# Side-chain replacements in a nanobody against Cas2

The starting design is a 113-residue nanobody modelled against the bacterial CRISPR-associated endoribonuclease Cas2.

Target sequence: MGSQFIVVVYDISNDKRRTKLHNALLDHGTPVQYSVFECLLDEDGLARMKRAVGKIIRPRVDRVRYYYLCQSCLKKVEITSGVEVLSEEQVIVV

Starting nanobody: DVQLVESGGGLVQPGGSLRLSCAASESISNIGPVAWYRQGPGEQRELVAVITLRGRTTYADSVKGRFTISRDNAKNMVYLLMSNLRPEDTAVYYCNRNFFDPWGQGTQVTVSS

Structure prediction before any mutation:
Amino acid sequence: MGSQFIVVVYDISNDKRRTKLHNALLDHGTPVQYSVFECLLDEDGLARMKRAVGKIIRPRVDRVRYYYLCQSCLKKVEITSGVEVLSEEQVIVV
Amino acid sequence: DVQLVESGGGLVQPGGSLRLSCAASESISNIGPVAWYRQGPGEQRELVAVITLRGRTTYADSVKGRFTISRDNAKNMVYLLMSNLRPEDTAVYYCNRNFFDPWGQGTQVTVSS
């Protein structure tokens, strides 16, 4: 099972559509900030998430970004709120 | 910050069963997917099972057919029912919602005769 870490960042102009997207993304990842989700998904999960996003957004006015982070990049992530620092040995095996 | 606390580990014979519990500090209806991970001696932490908010499940190949993840939103619990346990299932088991959230102490599962 191959899993990818994806950061989803969105800018949705319509309030109802933004709420609908947030609620849909709760089935796929963790809301970490306003309009930011962190997701750990295999290939099928990623496809399902992208389909759910596509059903809600209007591409002419809405913006969604997917950032795919590799394992080495994940080790460099810094969080200011005092979350436990990951050890060098914490690697998610796919 | 949501805190997840693991329990239910222990010593079990090969072929046995054990149910692990993951208790959340706030409603799990609002935190998205929850996953179980495990880390054996000298091994990297590996993903075991995931359950989404709507109940979709995904399993590592090594545990398919033997492990069942479930969630009880009313009790703020996620469970891992482990059946037909093998010595290679020996590990510390952790539950977490997000890779960067704090990891708990885990719960030790030891499978030996």

Numbering is sequential along each chain and follows no antibody scheme. The binder's CDR1 and CDR2 loops gather around target Asp27, near the end of a helix. CDR3 lays Phe99 and Phe100 on a hydrophobic patch that includes target Phe5, Leu74 and Leu86, while the framework runs along the target's C-terminal tail.

All structures and binding effects here are computed, and none of these binders has been made or tested. Each variant is built on, and compared with, the best design so far, called the parent.

## P33S+Y59W

Binder Pro33 in CDR1 rests against target Asp27, His28 and Gly29, and Tyr59 in CDR2 grazes target Met1. Replacing them with serine and tryptophan is predicted to weaken binding greatly. No reliable pose emerges, so the loss cannot be traced to either replacement.

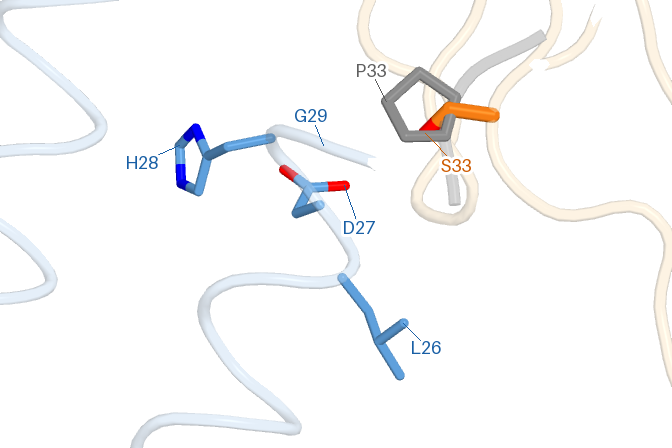
P33S laid onto the parent's pose, with the old side chain gray, the new one orange, and target Leu26, Asp27, His28 and Gly29 blue. The close-ups each come from a single predicted structure, whose polar contacts are dashed; the description keeps to bonds found in a majority of the models.

## L53R+F100L

Binder Leu53 lies against target Leu26 and makes a backbone hydrogen bond to Asp27. Binder Phe100 covers target Phe5, Leu74, Val77, Ile79 and Leu86. With arginine and leucine in their places, the modelled grip tightens, and this variant becomes the parent.

Arg53 keeps the contact with target Leu26, adding a salt bridge to Asp27 and a hydrogen bond to the Asn23 backbone. Leu100 retains target Phe5 and Leu86, while binder Thr52 and Arg54 lose their hydrogen bonds to Asp27. Arginine plausibly suits a spot with adjacent nonpolar and acidic residues, but either replacement could supply the gain.

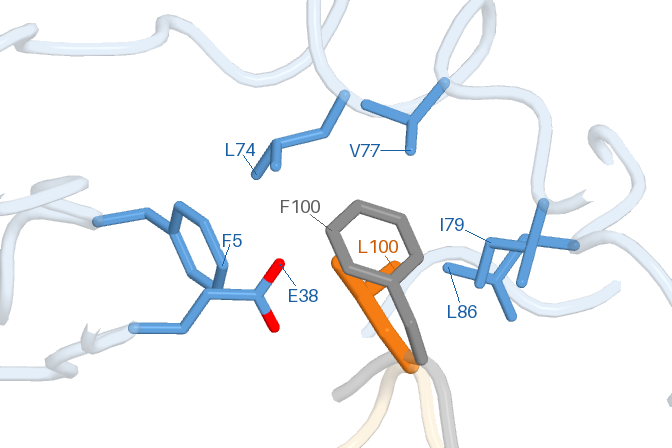
F100L among target Phe5, Leu74, Val77, Ile79 and Leu86.

## I31W

Binder Ile31 in CDR1 only brushes target Leu26, Thr30 and Pro31. For tryptophan here, the model reports impaired binding. Trp31 merely skims Leu26, and two contacts vanish elsewhere: the Arg53 salt bridge and that of binder Tyr37 with target Ile92. The large ring may shift the binder without adding useful packing.

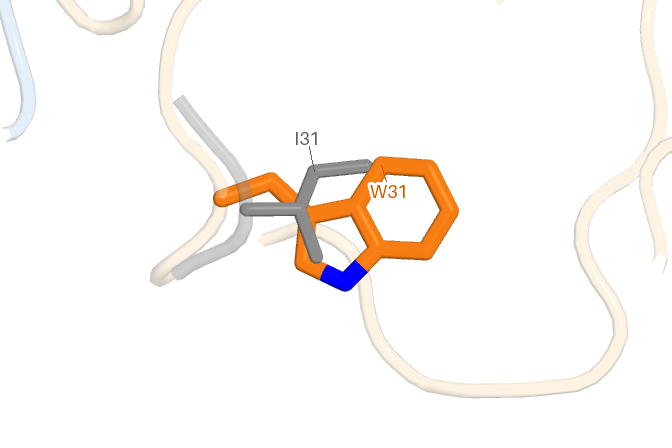
I31W, with no target residue near enough to be drawn.

## D101E

Binder Asp101 in CDR3 has no stable contact with the target. Lengthening it to glutamate strengthens predicted binding, and the replacement is carried forward.

Glu101 sits near target Glu38, a pairing of like charges that does not explain the gain. Binder Asn98 now also leans on target Phe5, so the benefit may come from a small adjustment of the loop.

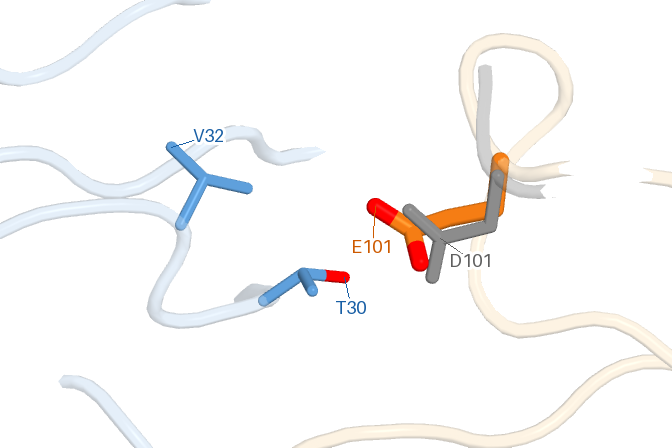
D101E near target Thr30 and Val32.

## P33F

In this parent, binder Pro33 sits against target His28 and Gly29. The computed grip of the phenylalanine variant loosens sharply, leaving no dependable pose. Proline is compact and restricts the backbone, and either property may be needed where CDR1 meets the end of the target helix.

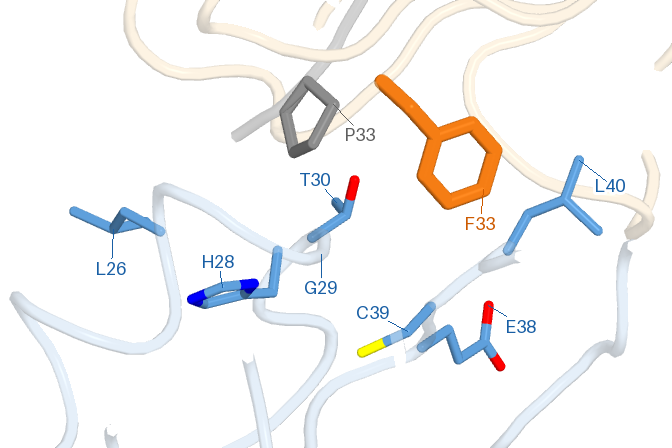
P33F with target Leu26, His28, Gly29, Thr30 and Leu40.

## R53M

Binder Arg53 here contacts target Leu26 and hydrogen-bonds to the Asn23 backbone. With methionine, the model returns severely impaired binding and cannot place the binder with confidence. Methionine is long and flexible but lacks arginine's charge and hydrogen-bond donors, which suggests that length alone is insufficient.

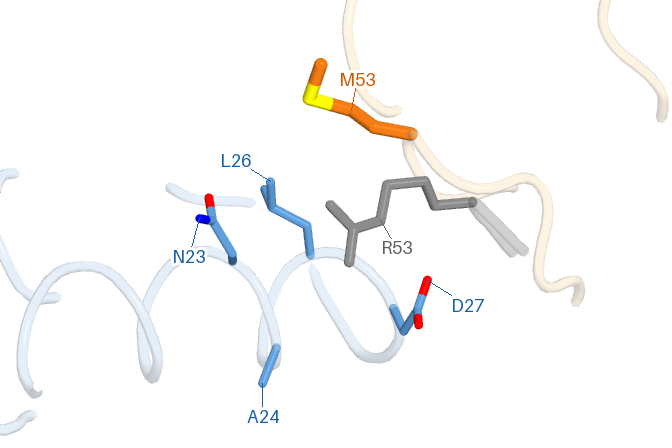
R53M beside target Asn23, Ala24, Leu26 and Asp27.

## T52K

Binder Thr52 in CDR2 lightly touches target Asp27. Lysine at this position is expected to weaken binding. Its positive charge ends up near target Arg48, with no salt bridge to Asp27, and binder Tyr37 and Arg45 lose contact with target Ile92. Repulsion may be nudging the binder out of position.

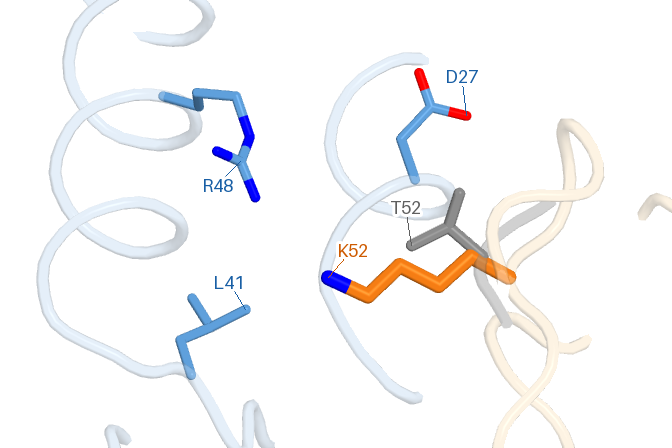
T52K with target Asp27, Leu41 and Arg48.

## R56E

Binder Arg56 in CDR2 lies against target Arg48 despite their like charges. When glutamate reverses the binder's charge, the predicted grip loosens greatly.

Glu56 does form a salt bridge with Arg48, but the framework loses contacts with the tail, including the backbone hydrogen bond between binder Arg45 and target Val93. An attractive local pair apparently does not make up for a poorer fit elsewhere.

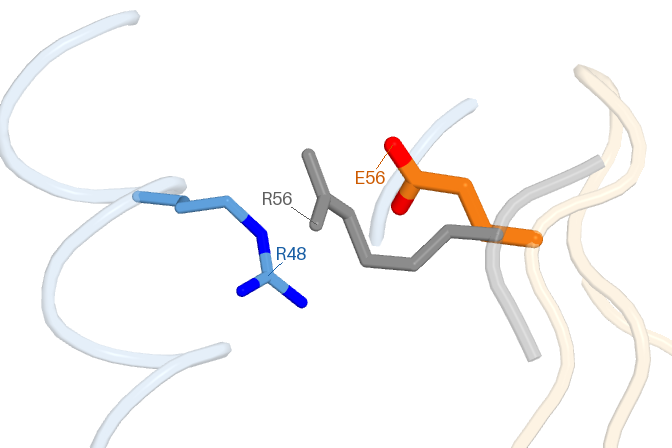
R56E beside target Arg48.

## N98R+F99Y

Binder Asn98 touches target Phe5 and hydrogen-bonds to Thr30 and Glu38. Its neighbour Phe99 nestles among target Phe5, Leu40, Leu74, Leu86 and Ile92. The model gives the arginine and tyrosine pair greatly impaired binding, with no trustworthy pose. Arginine may be too long for asparagine's hydrogen bonds, or the tyrosine hydroxyl may be costly to bury.

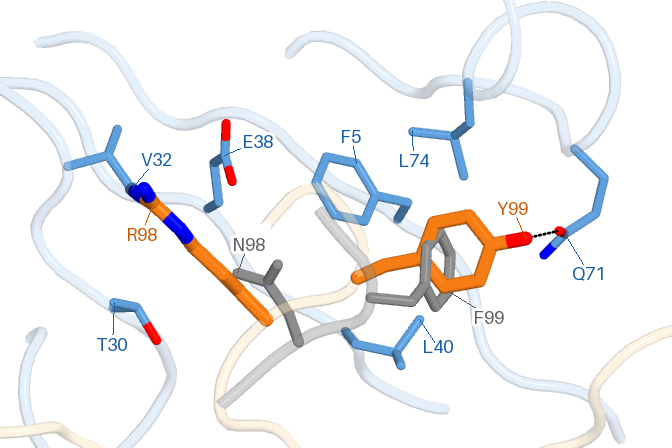
N98R+F99Y among target Phe5, Thr30, Glu38, Leu40 and Leu74.

## Y59L+L100I

Binder Tyr59 has no persistent target contact in this parent, whereas Leu100 meets target Phe5, Leu74, Val85 and Leu86. Leucine at 59 with isoleucine at 100 weakens predicted binding substantially.

Leu59 just reaches target Met1, Ile100 keeps only Phe5, and several framework contacts with the tail disappear. Isoleucine branches closer to the backbone than leucine and may fit the patch poorly, although its effect is not isolated.

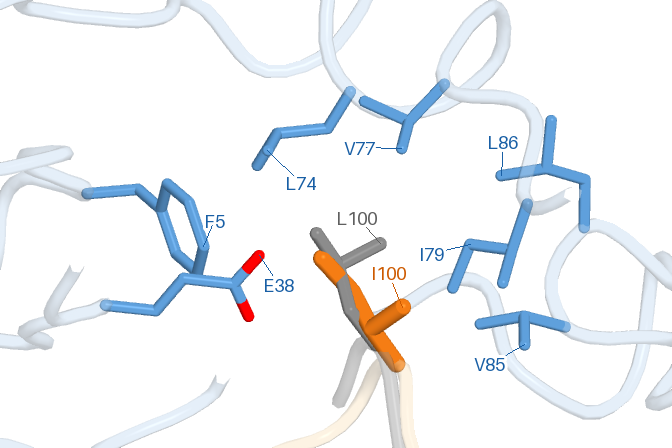
L100I among target Phe5, Leu74, Val85 and Leu86.

## P33L+R56V

Binder Pro33 contacts target His28 and Gly29, and binder Arg56 contacts target Arg48. With leucine and valine respectively, the modelled grip loosens drastically and the pose becomes uncertain. This agrees with the earlier losses at both positions, without showing which matters more.

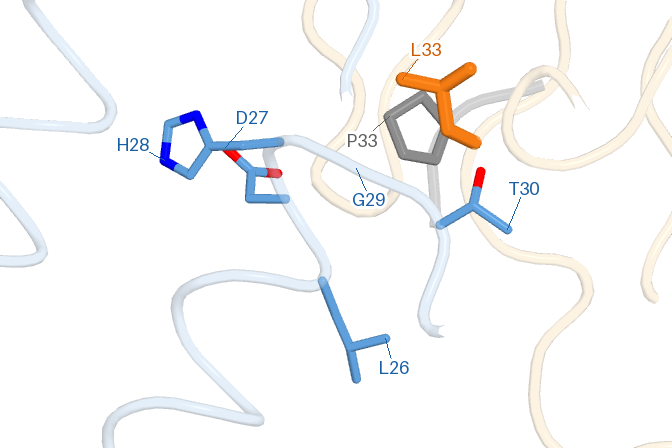
P33L laid onto the parent's pose, beside target Leu26 through Thr30.

## G32L+R56W

Binder Gly32 skims target Leu26, Gly29 and Pro31, while Arg56 leans on target Arg48. The computed result for leucine and tryptophan here is heavily impaired binding, without a reliable pose. Both add bulk, and leucine also restricts backbone shapes open to glycine, so crowding or loop strain is possible.

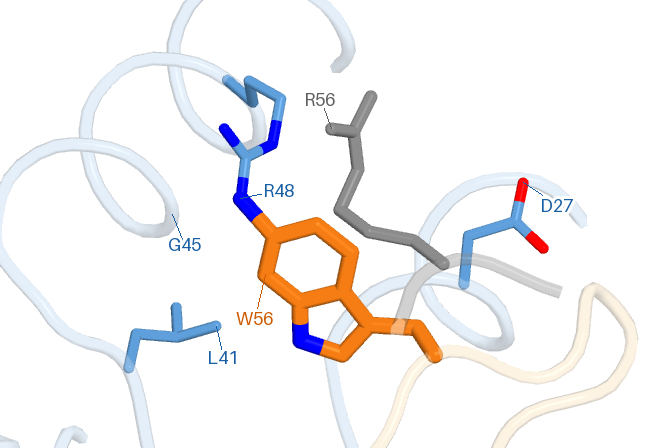
R56W with target Asp27, Leu41, Gly45 and Arg48.

## P33L+F99L

Leucine replaces both binder Pro33, which meets target His28 and Gly29, and binder Phe99, which sits in the hydrophobic patch. The pair is predicted to weaken binding severely, and no convincing pose remains. Leucine may fill the patch less fully than the ring, but losing the proline could be enough by itself.

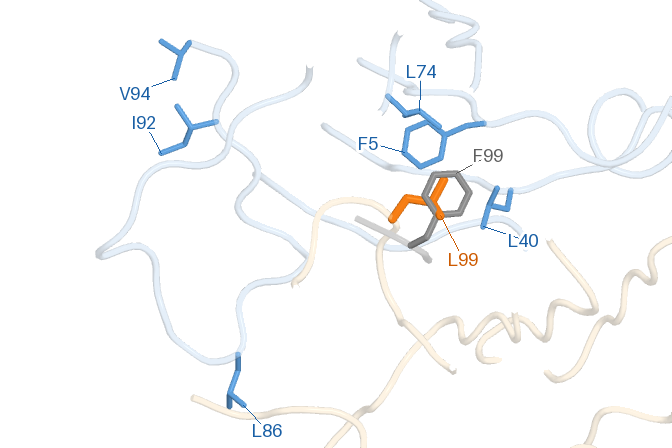
F99L among target Phe5, Leu40, Leu74, Leu86 and Ile92.

## R56G

Glycine removes the side chain that binder Arg56 lays against target Arg48. The predicted grip loosens greatly, and the binder has no well-defined placement. Lost packing and a more flexible CDR2 could both contribute.

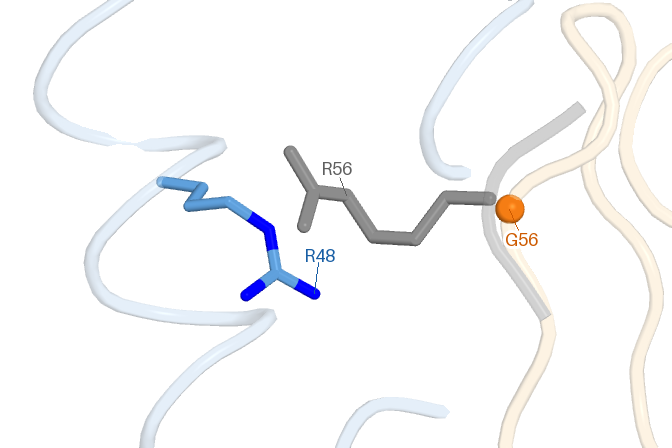
R56G beside target Arg48.

## R97L+N98Y

Binder Arg97 rests on target Thr30, and Asn98 hydrogen-bonds to target Thr30 and Glu38 while touching Phe5. For leucine and tyrosine, the model shows strongly impaired binding and no dependable pose. A large residue at 98 may disrupt a close polar fit, though the replacement at 97 could also be responsible.

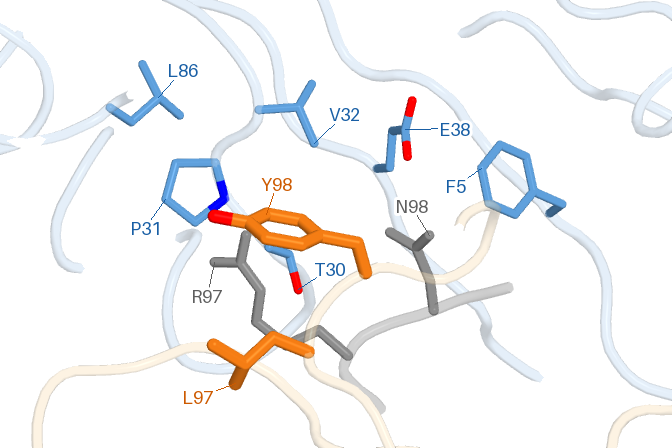
R97L+N98Y near target Phe5, Thr30, Pro31, Val32 and Glu38.

## R53Y+F99G

Binder Arg53 engages target Asn23 and Leu26, and binder Phe99 spans the hydrophobic patch. Tyrosine and glycine in their places greatly weaken computed binding, leaving the pose unresolved. Glycine presumably leaves a gap in the patch and tyrosine removes a charge near target Asp27, but the effects cannot be separated.

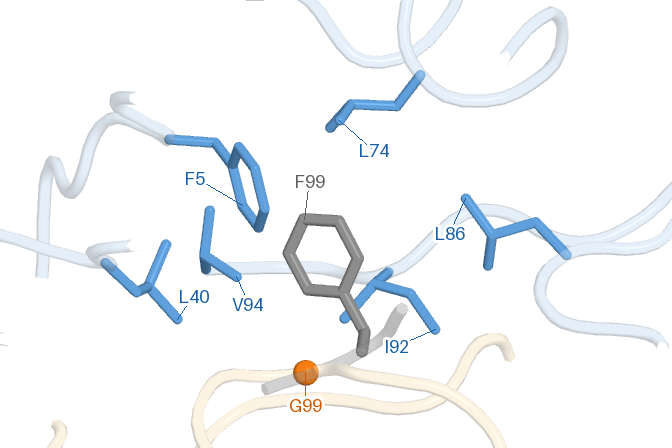
F99G laid onto the parent's pose, among target Phe5, Leu40, Leu74, Leu86 and Ile92.

## R56A

Alanine trims binder Arg56, the partner of target Arg48, to a methyl group. The variant's modelled grip is far looser. Ala56 makes no lasting target contact, and binder Asn98 slips off target Phe5. Since alanine lacks glycine's flexibility, the loss of arginine itself is the likelier common cause.

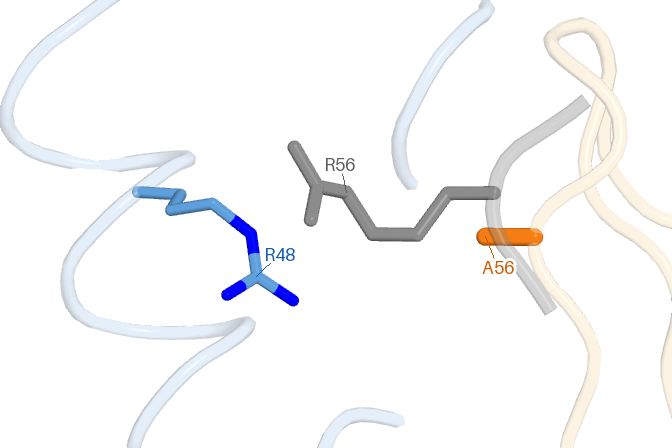
R56A beside target Arg48.

## S29Q+R54S

Binder Ser29 in CDR1 grazes target Leu26, and Arg54 in CDR2 lies against target Asp27. With glutamine at 29 and serine at 54, the model reports improved binding, and this variant becomes the parent.

Gln29 still only grazes Leu26, whereas Ser54 hydrogen-bonds to Asp27 through both backbone and side chain. Binder Arg53 trades its bond to target Asn23 for a backbone hydrogen bond to Asp27, and binder Arg56 gains a salt bridge to the same aspartate. The small serine may let CDR2 close around it, though a contribution from Gln29 cannot be excluded.

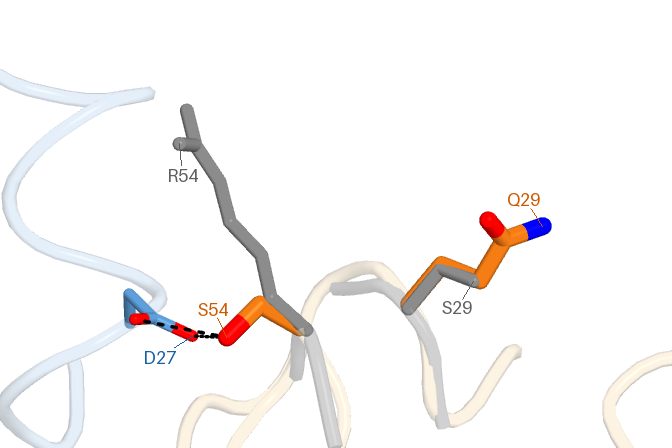
S29Q+R54S with target Asp27.

## Y59D

Binder Tyr59 makes glancing contact with target Met1. Aspartate leaves predicted binding about unchanged, and the parent is kept. Asp59 has no stable target contact, and some framework packing on target Val91 and Ile92 is lost at little apparent cost. The tyrosine ring seems to contribute little.

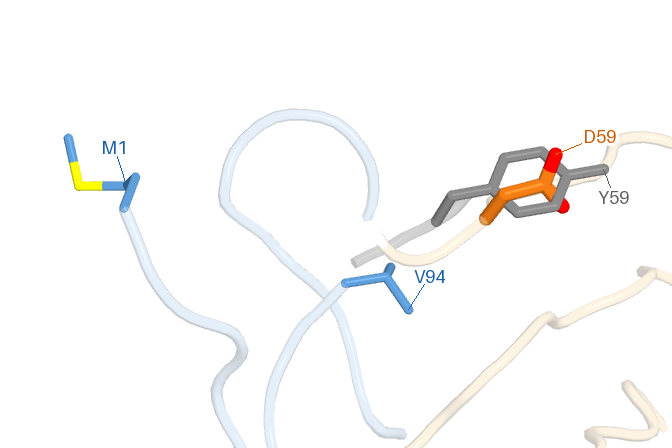
Y59D with target Met1 and Val94.

## S29Q+L53R+R54S+F100L+D101E

The best design carries these five replacements. It is predicted to bind far better than the starting design, and its interface is modelled with confidence.

Final nanobody: DVQLVESGGGLVQPGGSLRLSCAASESIQNIGPVAWYRQGPGEQRELVAVITRSGRTTYADSVKGRFTISRDNAKNMVYLLMSNLRPEDTAVYYCNRNFLEPWGQGTQVTVSS

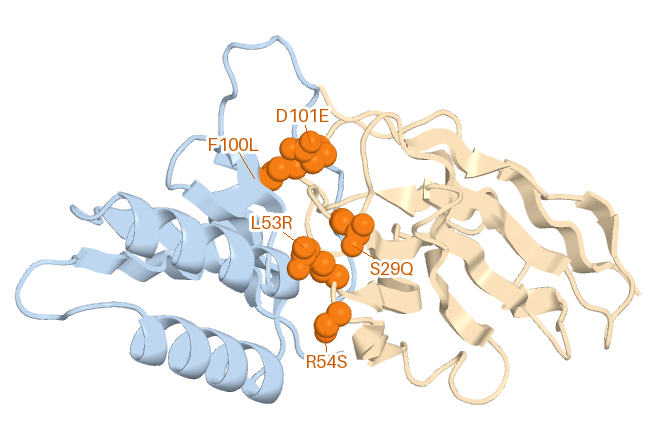
The whole final complex, with the target pale blue, the binder pale orange and the side chains that differ from the start as orange spheres.

## What Cas2 wants from a binder

Around target Asp27, the predictions favor hydrogen-bond donors and positive charge, supplied by binder Thr52, Arg53, Ser54 and Arg56. Placement matters, since lysine at 52 lands near target Arg48 and fares worse. Arg56 is worth keeping despite its own closeness to Arg48: glutamate, glycine and alanine each carry a large predicted cost, as does methionine at 53.

On the patch around target Phe5, Leu74 and Leu86, the favored binder residues are the nonpolar Phe99 and Leu100, beside a compact Asn98 that bonds to target Thr30 and Glu38. Evidence for these three comes only from paired replacements. Glutamate is preferred to aspartate at binder position 101, for reasons the contacts leave unclear.

The predictions also favor keeping binder Pro33 against target His28 and Gly29, and avoiding added bulk at binder positions 31 to 33. The unchanged framework residues Tyr37 and Gln44 to Leu47 complete the modelled interface along the target's tail, where the backbone hydrogen bonds to Val93 appear worth preserving.